How can a small protein hold on to a surface that mixes greasy side chains, charged groups and exposed backbone? Nonpolar groups gain from burial, while polar groups need new partners once they lose their water. Here that problem is posed by a MAE-28990/MAE-18760-like HEPN domain-containing protein from Betaproteobacteria.

Target sequence: MEELKPFDELLQPDERWQHFVFQNSSTGNIEQSSLRARYDVIASIELHSLVPEDIQSEYVTAKMLCVYAWLYYPFHQSAEQKAFSTLEMALAQKYPAAKKDGLKKLLIRAISQGVISDQGFSHIQLNTDDPMKYTRMLPEIIPSLRNAIAHGEPILHPNSVFTVRNCAEIINQLYAQST

Starting binder, a 70-residue minibinder: MKKYYVVEQIFEKPDGTTKYESYAVLSDGKISLLVEHLLFYFDIKVIEVKVKDYKTGKELKVDSKNEIKQ

Computed backbone of the complex, before any changes:
Amino acid sequence: MEELKPFDELLQPDERWQHFVFQNSSTGNIEQSSLRARYDVIASIELHSLVPEDIQSEYVTAKMLCVYAWLYYPFHQSAEQKAFSTLEMALAQKYPAAKKDGLKKLLIRAISQGVISDQGFSHIQLNTDDPMKYTRMLPEIIPSLRNAIAHGEPILHPNSVFTVRNCAEIINQLYAQST
Amino acid sequence: MKKYYVVEQIFEKPDGTTKYESYAVLSDGKISLLVEHLLFYFDIKVIEVKVKDYKTGKELKVDSKNEIKQ
């Protein structure tokens, strides 16, 4: 059961972070994460300058929740929720005539118009023979993940940064075509 | 009922090097969303996923539906 943190513990790392360890690929050593390392990853994620200010502001909230999950583990889930709602906002603004369509239909529209492709995702190794292999999964996977959170069934996990980054990369592709 | 677990994952990066991570999760025993999240966001080969009891560290069995067995 989650409880309000005692005042004296507000600025202490959430105890669940003690279990977050990773292997340093250079040394083979098992290391723990740090607030600085988490912050640097999150800070490196930027929205394109052409993205409207209201979407920029909503996205900053998602980033802040992801950073402050260091202090309160459930903020990971809040960060993902905010990231998805920011993506929905960006899609609705980009396609105002279809703004009442759901997340799945709006993603299909962006993909069919060639706005989103595998080249726009930093974690994807581009296959020039199939440059849409990852992207064509988005209309099924993204709404499924968002809906799991909305129904209160999702796993609480510390990997919210991947959702936060993925949403930013979709948004950036939407607005890189604004000329 | 949701419980805390420690998930350990071993995966191979595209350059052939192995990576290890572990972390705490809260789940009702179904980790399918976590597995889907790993496959979707990483485009990497996951070699092994182990699930441990959060308090004891005891390894738990996971079935083909990504449900933790008692």
């Amino acid at each position: 059961m989650e409880e309000l943190k005692p005042f004296d513990e507000l600025l202490q790392p959430d105890e669940r972070w003690q279990h977050f360890v990773f292997q340093n690929s250079s040394t083979g050593n098992i290391e723990q994460s740090s607030l600085r390392a988490r912050y640097d990853v999150i800070a490196s994620i930027e929205l394109h300058s052409l993205v409207p200010e209201d979407i920029q502001s909503e996205y900053v909230t998602a980033k802040m929740l992801c950073v402050y999950a260091w202090l309160y583990y459930p903020f990971h889930q809040s960060a993902e929720q905010k990231a998805f709602s920011t993506l929905e906002m960006a899609l609705a603004q980009k396609y105002p005539a279809a703004k009442k369509d759901g997340l799945k239909k709006l993603l299909i529209r962006a993909i069919s118009q060639g706005v989103i492709s595998d080249q726009g995702f930093s974690h994807i190794q581009l296959n020039t023979d199939d440059p849409m292999k990852y992207t064509r999964m988005l209309p099924e996977i993204i709404p499924s993940l968002r809906n799991a959170i909305a129904h209160g069934e999702p796993i609480l996990h510390p990997n919210s940064v991947f959702t936060v980054r993925n949403c930013a990369e979709i948004i950036n592709q939407l607005y890189a075509q604004s000329t | 009922m949701k419980k805390y677990y420690v998930v350990e994952q071993i995966f191979e990066k595209p350059d052939g090097t192995t990576k290890y991570e572990s972390y705490a999760v809260l789940s009702d025993g179904k980790i399918s969303l976590l597995v889907e999240h790993l496959l979707f966001y990483f485009d990497i080969k996951v070699i092994e996923v182990k699930v441990k009891d959060y308090k004891t560290g005891k390894e738990l069995k996971v079935d083909s539906k990504n449900e933790i067995k008692q």

Every structure and binding outcome here is computed rather than measured. Each trial makes replacements in the parent, the best design so far, and is compared with it.

## Trial 1: Thr18Leu and Phe40Leu

With Thr18Leu and Phe40Leu, the binder is expected to be about as strong as the parent. Phe40, on the binder's helix, lies against target Tyr134, Met137, Leu138, Ile141 and Ile142. The smaller leucine keeps only Ile141, though new contacts from nearby helix residues may compensate. Position 18 grazes target Gln23 either way.

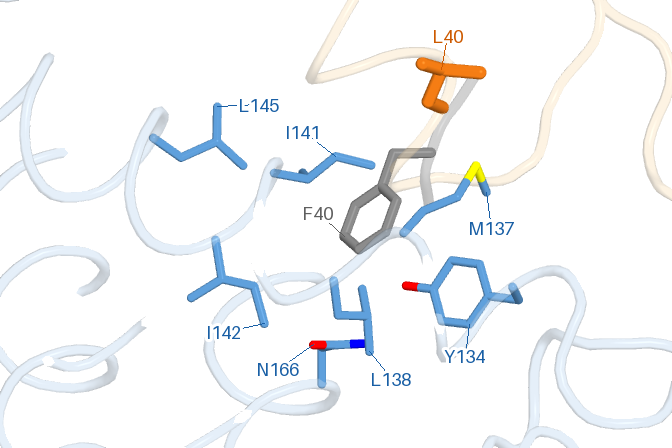
Phe40Leu near target Tyr134, Leu138, Ile141 and Ile142, with the old side chain gray, the new one orange and target residues blue. Throughout, dashed lines are the polar contacts of just the one model drawn; the text goes by what most predictions agree on, which may be fewer bonds.

## Trial 2: Leu26Met

Leu26Met leaves predicted binding essentially unchanged. Both residues, on the binder's second strand, rest against target Leu156 and pair with its backbone, a hydrogen bond that needs no particular side chain.

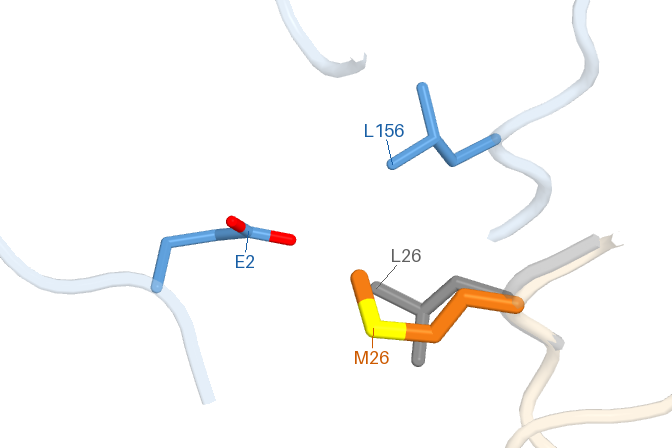
Leu26Met with target Glu2 and Leu156.

## Trial 3: Lys19Glu and His37Tyr

Lys19Glu with His37Tyr is expected to be an equally strong binder. On the helix, tyrosine keeps histidine's contact with target His157, reaches Phe162 and hydrogen-bonds to Glu80, Asn159 and Thr163. Position 19 loses only a glancing contact. Perhaps the new bonds merely repay the cost of displacing water.

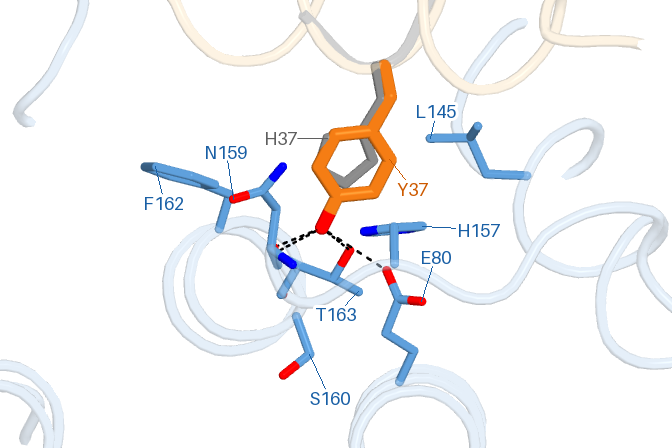
His37Tyr among target Glu80, His157, Asn159, Phe162 and Thr163.

## Trial 4: Tyr23Leu and Leu33Ile

Tyr23Leu and Leu33Ile give what is expected to be a far weaker binder. No reliable bound arrangement emerges. In the parent, Tyr23 on the second strand lies against target Phe20 and Pro158 and pairs with the His19 backbone, while Leu33 on the helix only brushes the target. Losing the ring is a plausible cause, but the two replacements are not separated.

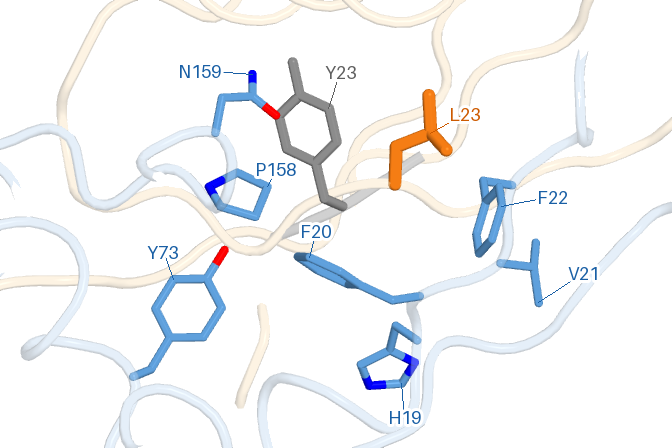
Tyr23Leu with target His19, Phe20 and Pro158.

## Trial 5: Lys30Arg and Leu33Gly

The pair Lys30Arg and Leu33Gly makes no appreciable difference to expected binding. Loop position 30 skims target Ile155 before and after. Glycine gives up leucine's faint contacts with target Leu145, Ala148 and Pro154, suggesting that this leucine contributes little.

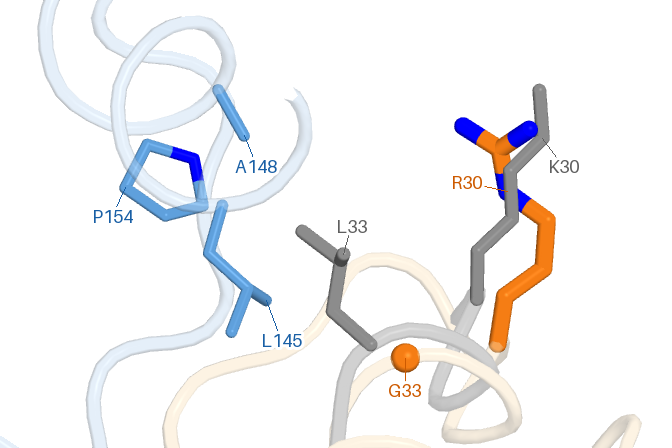
Leu33Gly and Lys30Arg, with target Leu145, Ala148 and Pro154.

## Trial 6: Glu21Asp and Phe40Met

Carrying Glu21Asp and Phe40Met, the design is expected to match the parent. The shorter acid on the second strand still meets target Phe22. Methionine keeps target Ile141 and Ile142, adds Asn166 and bonds through its backbone to Tyr134, so a flexible nonpolar chain seems adequate in this parent.

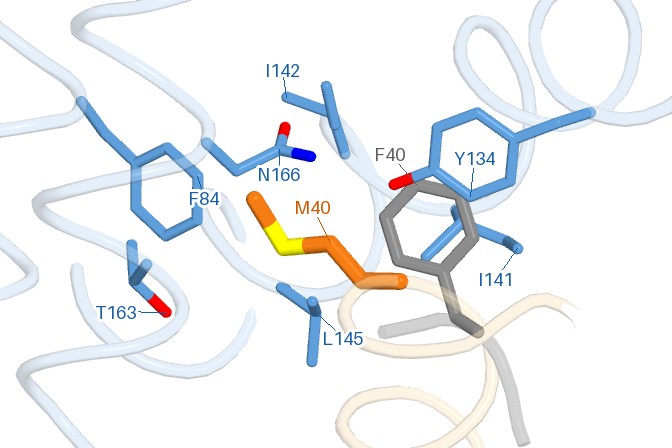
Phe40Met near target Tyr134, Ile141, Ile142 and Asn166.

## Trial 7: Lys2Arg and Lys30Arg

Lys2Arg plus Lys30Arg is expected to be neither a stronger nor a weaker binder. Near the binder's N terminus, position 2 shifts its hydrogen bond from the backbone of target Gly152 to that of Pro154. Arg30 forms a salt bridge with target Glu153, but water may compete well for these charges.

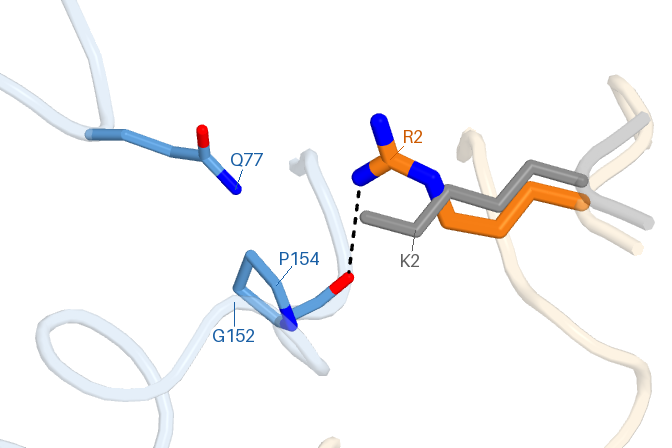
Lys2Arg beside target Gly152 and Pro154.

## Trial 8: Lys13Leu and Ala24Gln

With Lys13Leu and Ala24Gln, we have what is expected to be a weaker binder. Ala24, on the second strand, fits against target His19 and Tyr73. Glutamine reaches Arg16 and hydrogen-bonds to His19, but stops packing on Tyr73, and binder Ser22 and Tyr4 each lose a hydrogen bond. Crowding may be responsible, although position 13 also changes, losing its light touch on target Ser25.

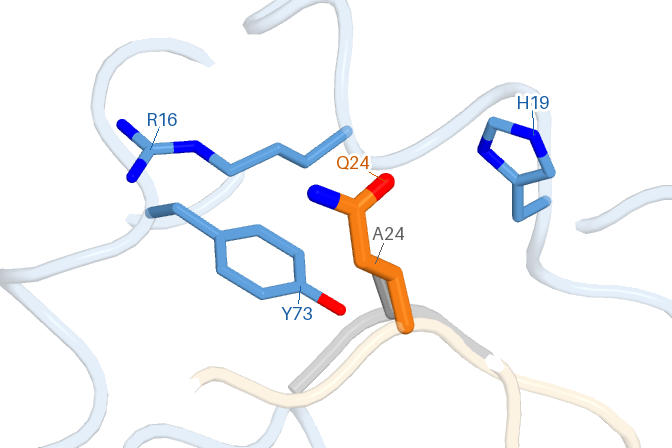
Ala24Gln among target Arg16, His19 and Tyr73.

## Trial 9: Tyr41Ile

Tyr41Ile is expected to bind much as the parent does. Tyrosine, at the end of the helix, contacts target Leu145, Phe162, Thr163 and Asn166. Isoleucine keeps Phe162, adds Asn159 and moves the backbone hydrogen bond from His123 to Arg165, apparently an even exchange.

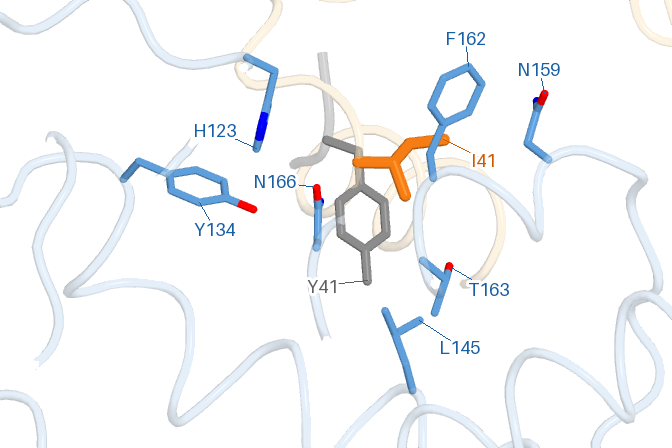
Tyr41Ile near target His123, Leu145, Asn159 and Phe162.

## Trial 10: Lys2Leu and Phe40Leu

Predicted binding holds level with Lys2Leu and Phe40Leu. Leu2 trades the hydrogen bond to target Gly152 for packing against Pro154. Leu40 touches target Ile141 and Leu145, covering less of the nonpolar patch than phenylalanine, but its backbone bonds to His123 and Tyr134.

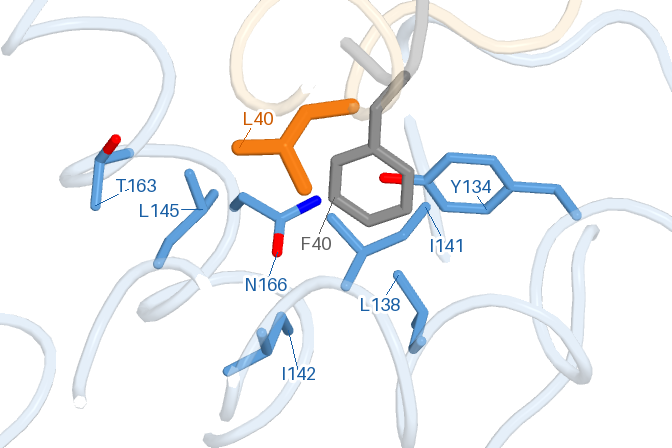
Phe40Leu with target Tyr134, Ile141 and Leu145.

## Trial 11: Lys2Phe

The Lys2Phe design is expected to be a comparable binder. Its ring settles on target Pro154 and the bond to Gly152 disappears. Charged, aliphatic and aromatic residues all seem acceptable here.

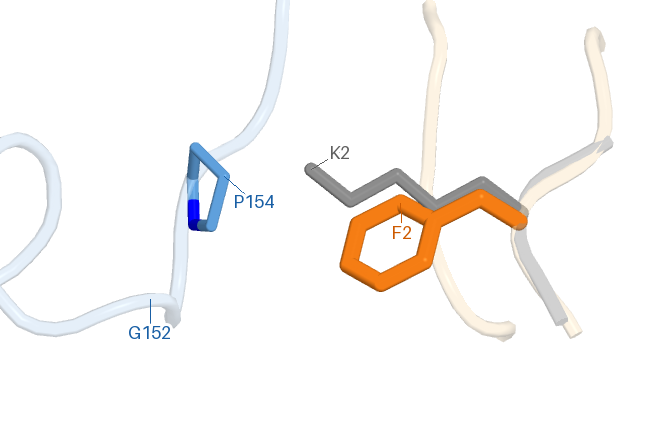
Lys2Phe beside target Gly152 and Pro154.

## Trial 12: Tyr23Ile and Tyr54Ala

A far weaker binder is expected from Tyr23Ile and Tyr54Ala. The model finds no convincing placement on the target. Two rings are gone: Tyr23 from target Phe20 and Pro158, and loop residue Tyr54 from target Arg16 and His19. Both designs lacking Tyr23 fare this way, which implicates it without isolating it.

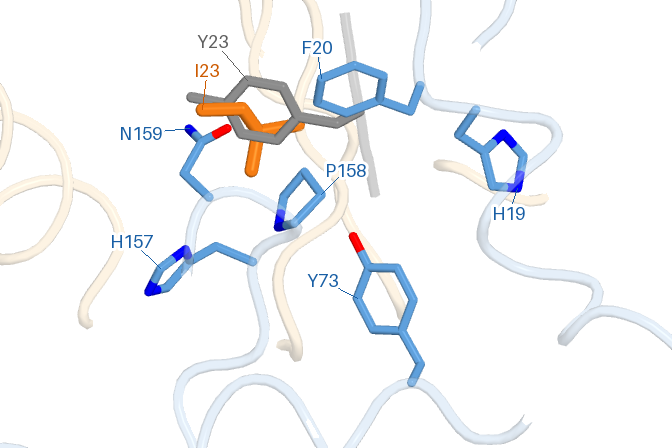
Tyr23Ile with target His19, Phe20 and Pro158.

## Trial 13: Leu34Met

For Leu34Met, expected binding stays about the same. Both side chains reach from the helix to target Ile155 and His157, consistent with their similar size and nonpolar character.

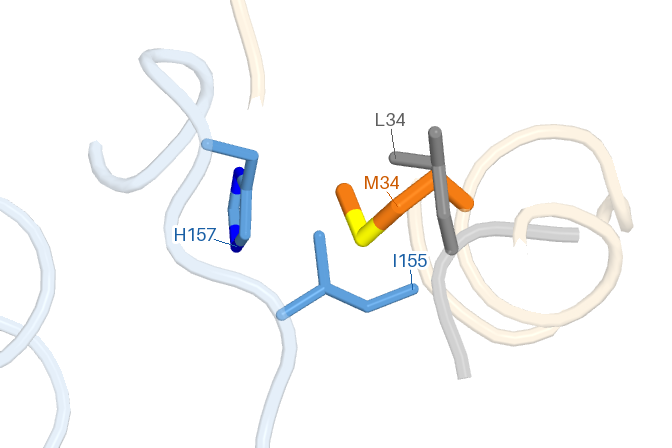
Leu34Met against target Ile155 and His157.

## Trial 14: Lys13Asn

Lys13Asn is expected to be on a par with the parent. Lysine, on the first strand, only grazes target Ser25, and asparagine makes no lasting contact, so little seems to be at stake.

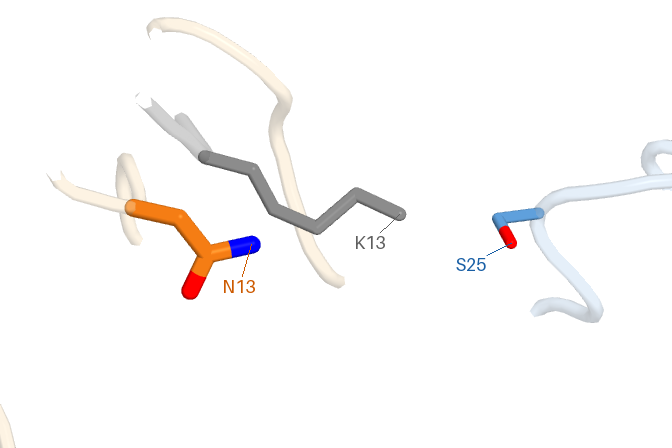
Lys13Asn near target Ser25.

## Trial 15: Leu26Ile and Tyr41Ile

Combining Leu26Ile and Tyr41Ile yields what is expected to be a stronger binder, and it becomes the parent. Ile26 keeps the packing and backbone pairing with target Leu156 and adds Tyr73. Ile41 again meets target Asn159, Phe162 and Arg165. Since Tyr41Ile alone is neutral, the gain probably requires Ile26, whose branched side chain suits a strand, though it may need both replacements.

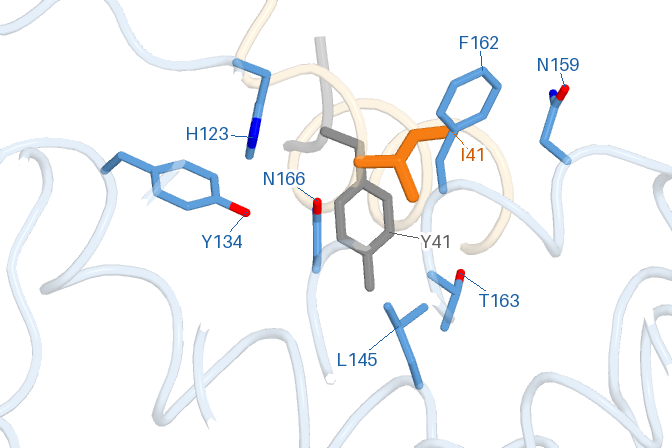
Tyr41Ile with target Leu145, Asn159, Phe162 and Thr163.

## Trial 16: Leu33Ser

The Leu33Ser design is expected to be a stronger binder, and serine is carried forward. In this parent, leucine packs against target Leu145, Ala148 and Ile155, which serine hardly reaches. Meanwhile binder Ile31 meets target Ile155, and binder Asp43 bonds to the backbone of target Gln125. A smaller residue may let the helix settle better, though glycine brings no gain in the earlier pairing with Lys30Arg.

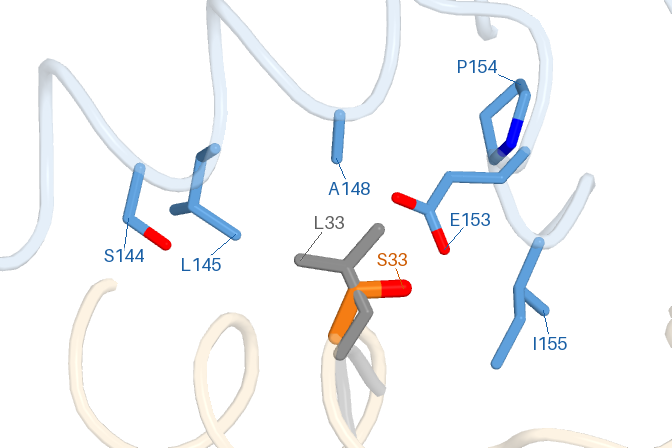
Leu33Ser near target Leu145, Ala148, Glu153 and Ile155.

## Trial 17: Asp28Asn and Lys65Asp

With Asp28Asn and Lys65Asp, the design is expected to be a stronger binder, and both pass into the parent. Loop position 28 stays at the fringe of target Glu153, and position 65 has no steady contact. Binder Lys30 now leans on Glu153, while binder Tyr23 and Ala24 lose contacts with target His19. Removing a negative charge near Glu153 may ease repulsion, but neither replacement is tested alone.

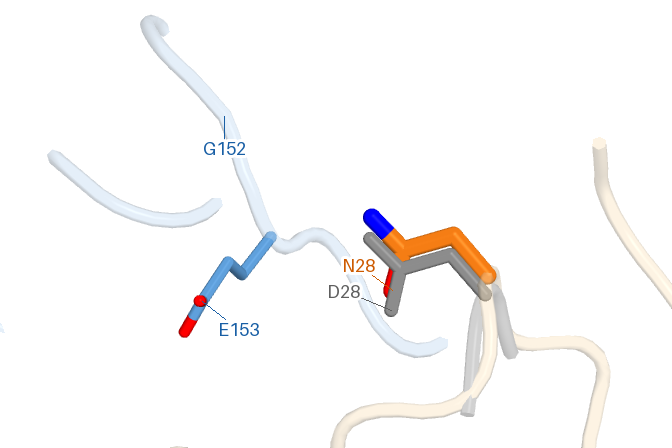
Asp28Asn beside target Gly152 and Glu153.

## Trial 18: Phe40Met and Gln70Arg

Phe40Met with Gln70Arg is expected to be a far weaker binder. In this parent, Phe40 sits among target Phe84, Leu138, Ile141, Ile142, Leu145, Thr163 and Asn166. Methionine keeps packing only against Leu145, Thr163 and Asn166, and terminal position 70 makes no steady contact either way. Methionine is tolerated in the starting design, so the ring may matter more in its present seating, though Arg70 cannot be excluded.

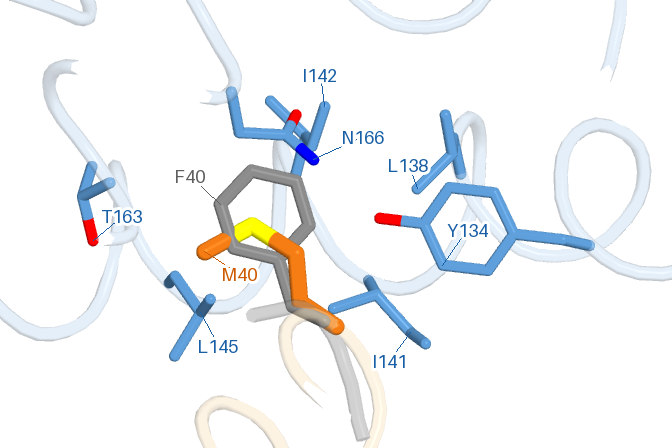
Phe40Met among target Leu138, Ile141, Ile142, Leu145 and Asn166.

## The resulting design

The best design comes from trial 17 and carries Leu26Ile, Asp28Asn, Leu33Ser, Tyr41Ile and Lys65Asp. It is expected to be a far stronger binder than the start, with a confidently modelled interface.

Final sequence: MKKYYVVEQIFEKPDGTTKYESYAVISNGKISSLVEHLLFIFDIKVIEVKVKDYKTGKELKVDSDNEIKQ

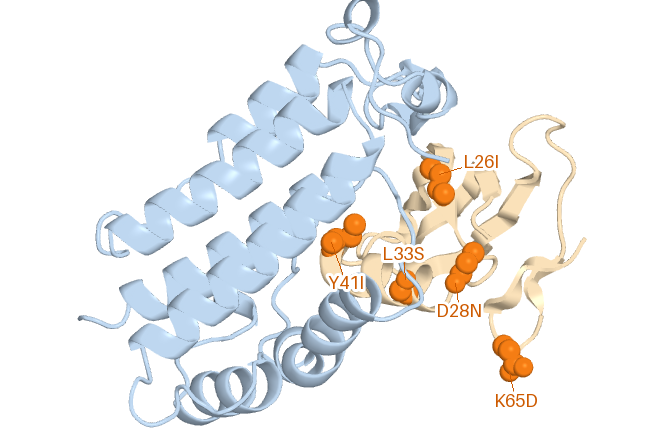
The final complex, with the target pale blue, the binder pale orange and side chains that differ from the start as orange spheres.

What does this target want? The predictions favor a binder strand that pairs with the backbone of target Val21, Gln23 and Leu156. Along it, they favor an aromatic ring at 23 against target Phe20 and Pro158, a small residue at 24 beside Tyr73, and isoleucine at 26. Binder Tyr4 and Tyr54 cover target Arg16.

On the helix, they favor phenylalanine at 40 in the target's nonpolar pocket, isoleucine at 41 alongside Ile26, and leucine or methionine at 34. Binder His37 supplies hydrogen bonds to target Glu80 and Thr163. Around target Glu153, the favored design has neutral Asn28, a salt bridge from Lys30 and a small Ser33, which bonds to the Glu153 backbone in the final model.

The predictions argue against removing Tyr23, enlarging Ala24 or replacing Phe40 once it is well seated, although each warning rests on paired replacements. They offer little reward for varying position 2, or simply for adding hydrogen bonds and salt bridges.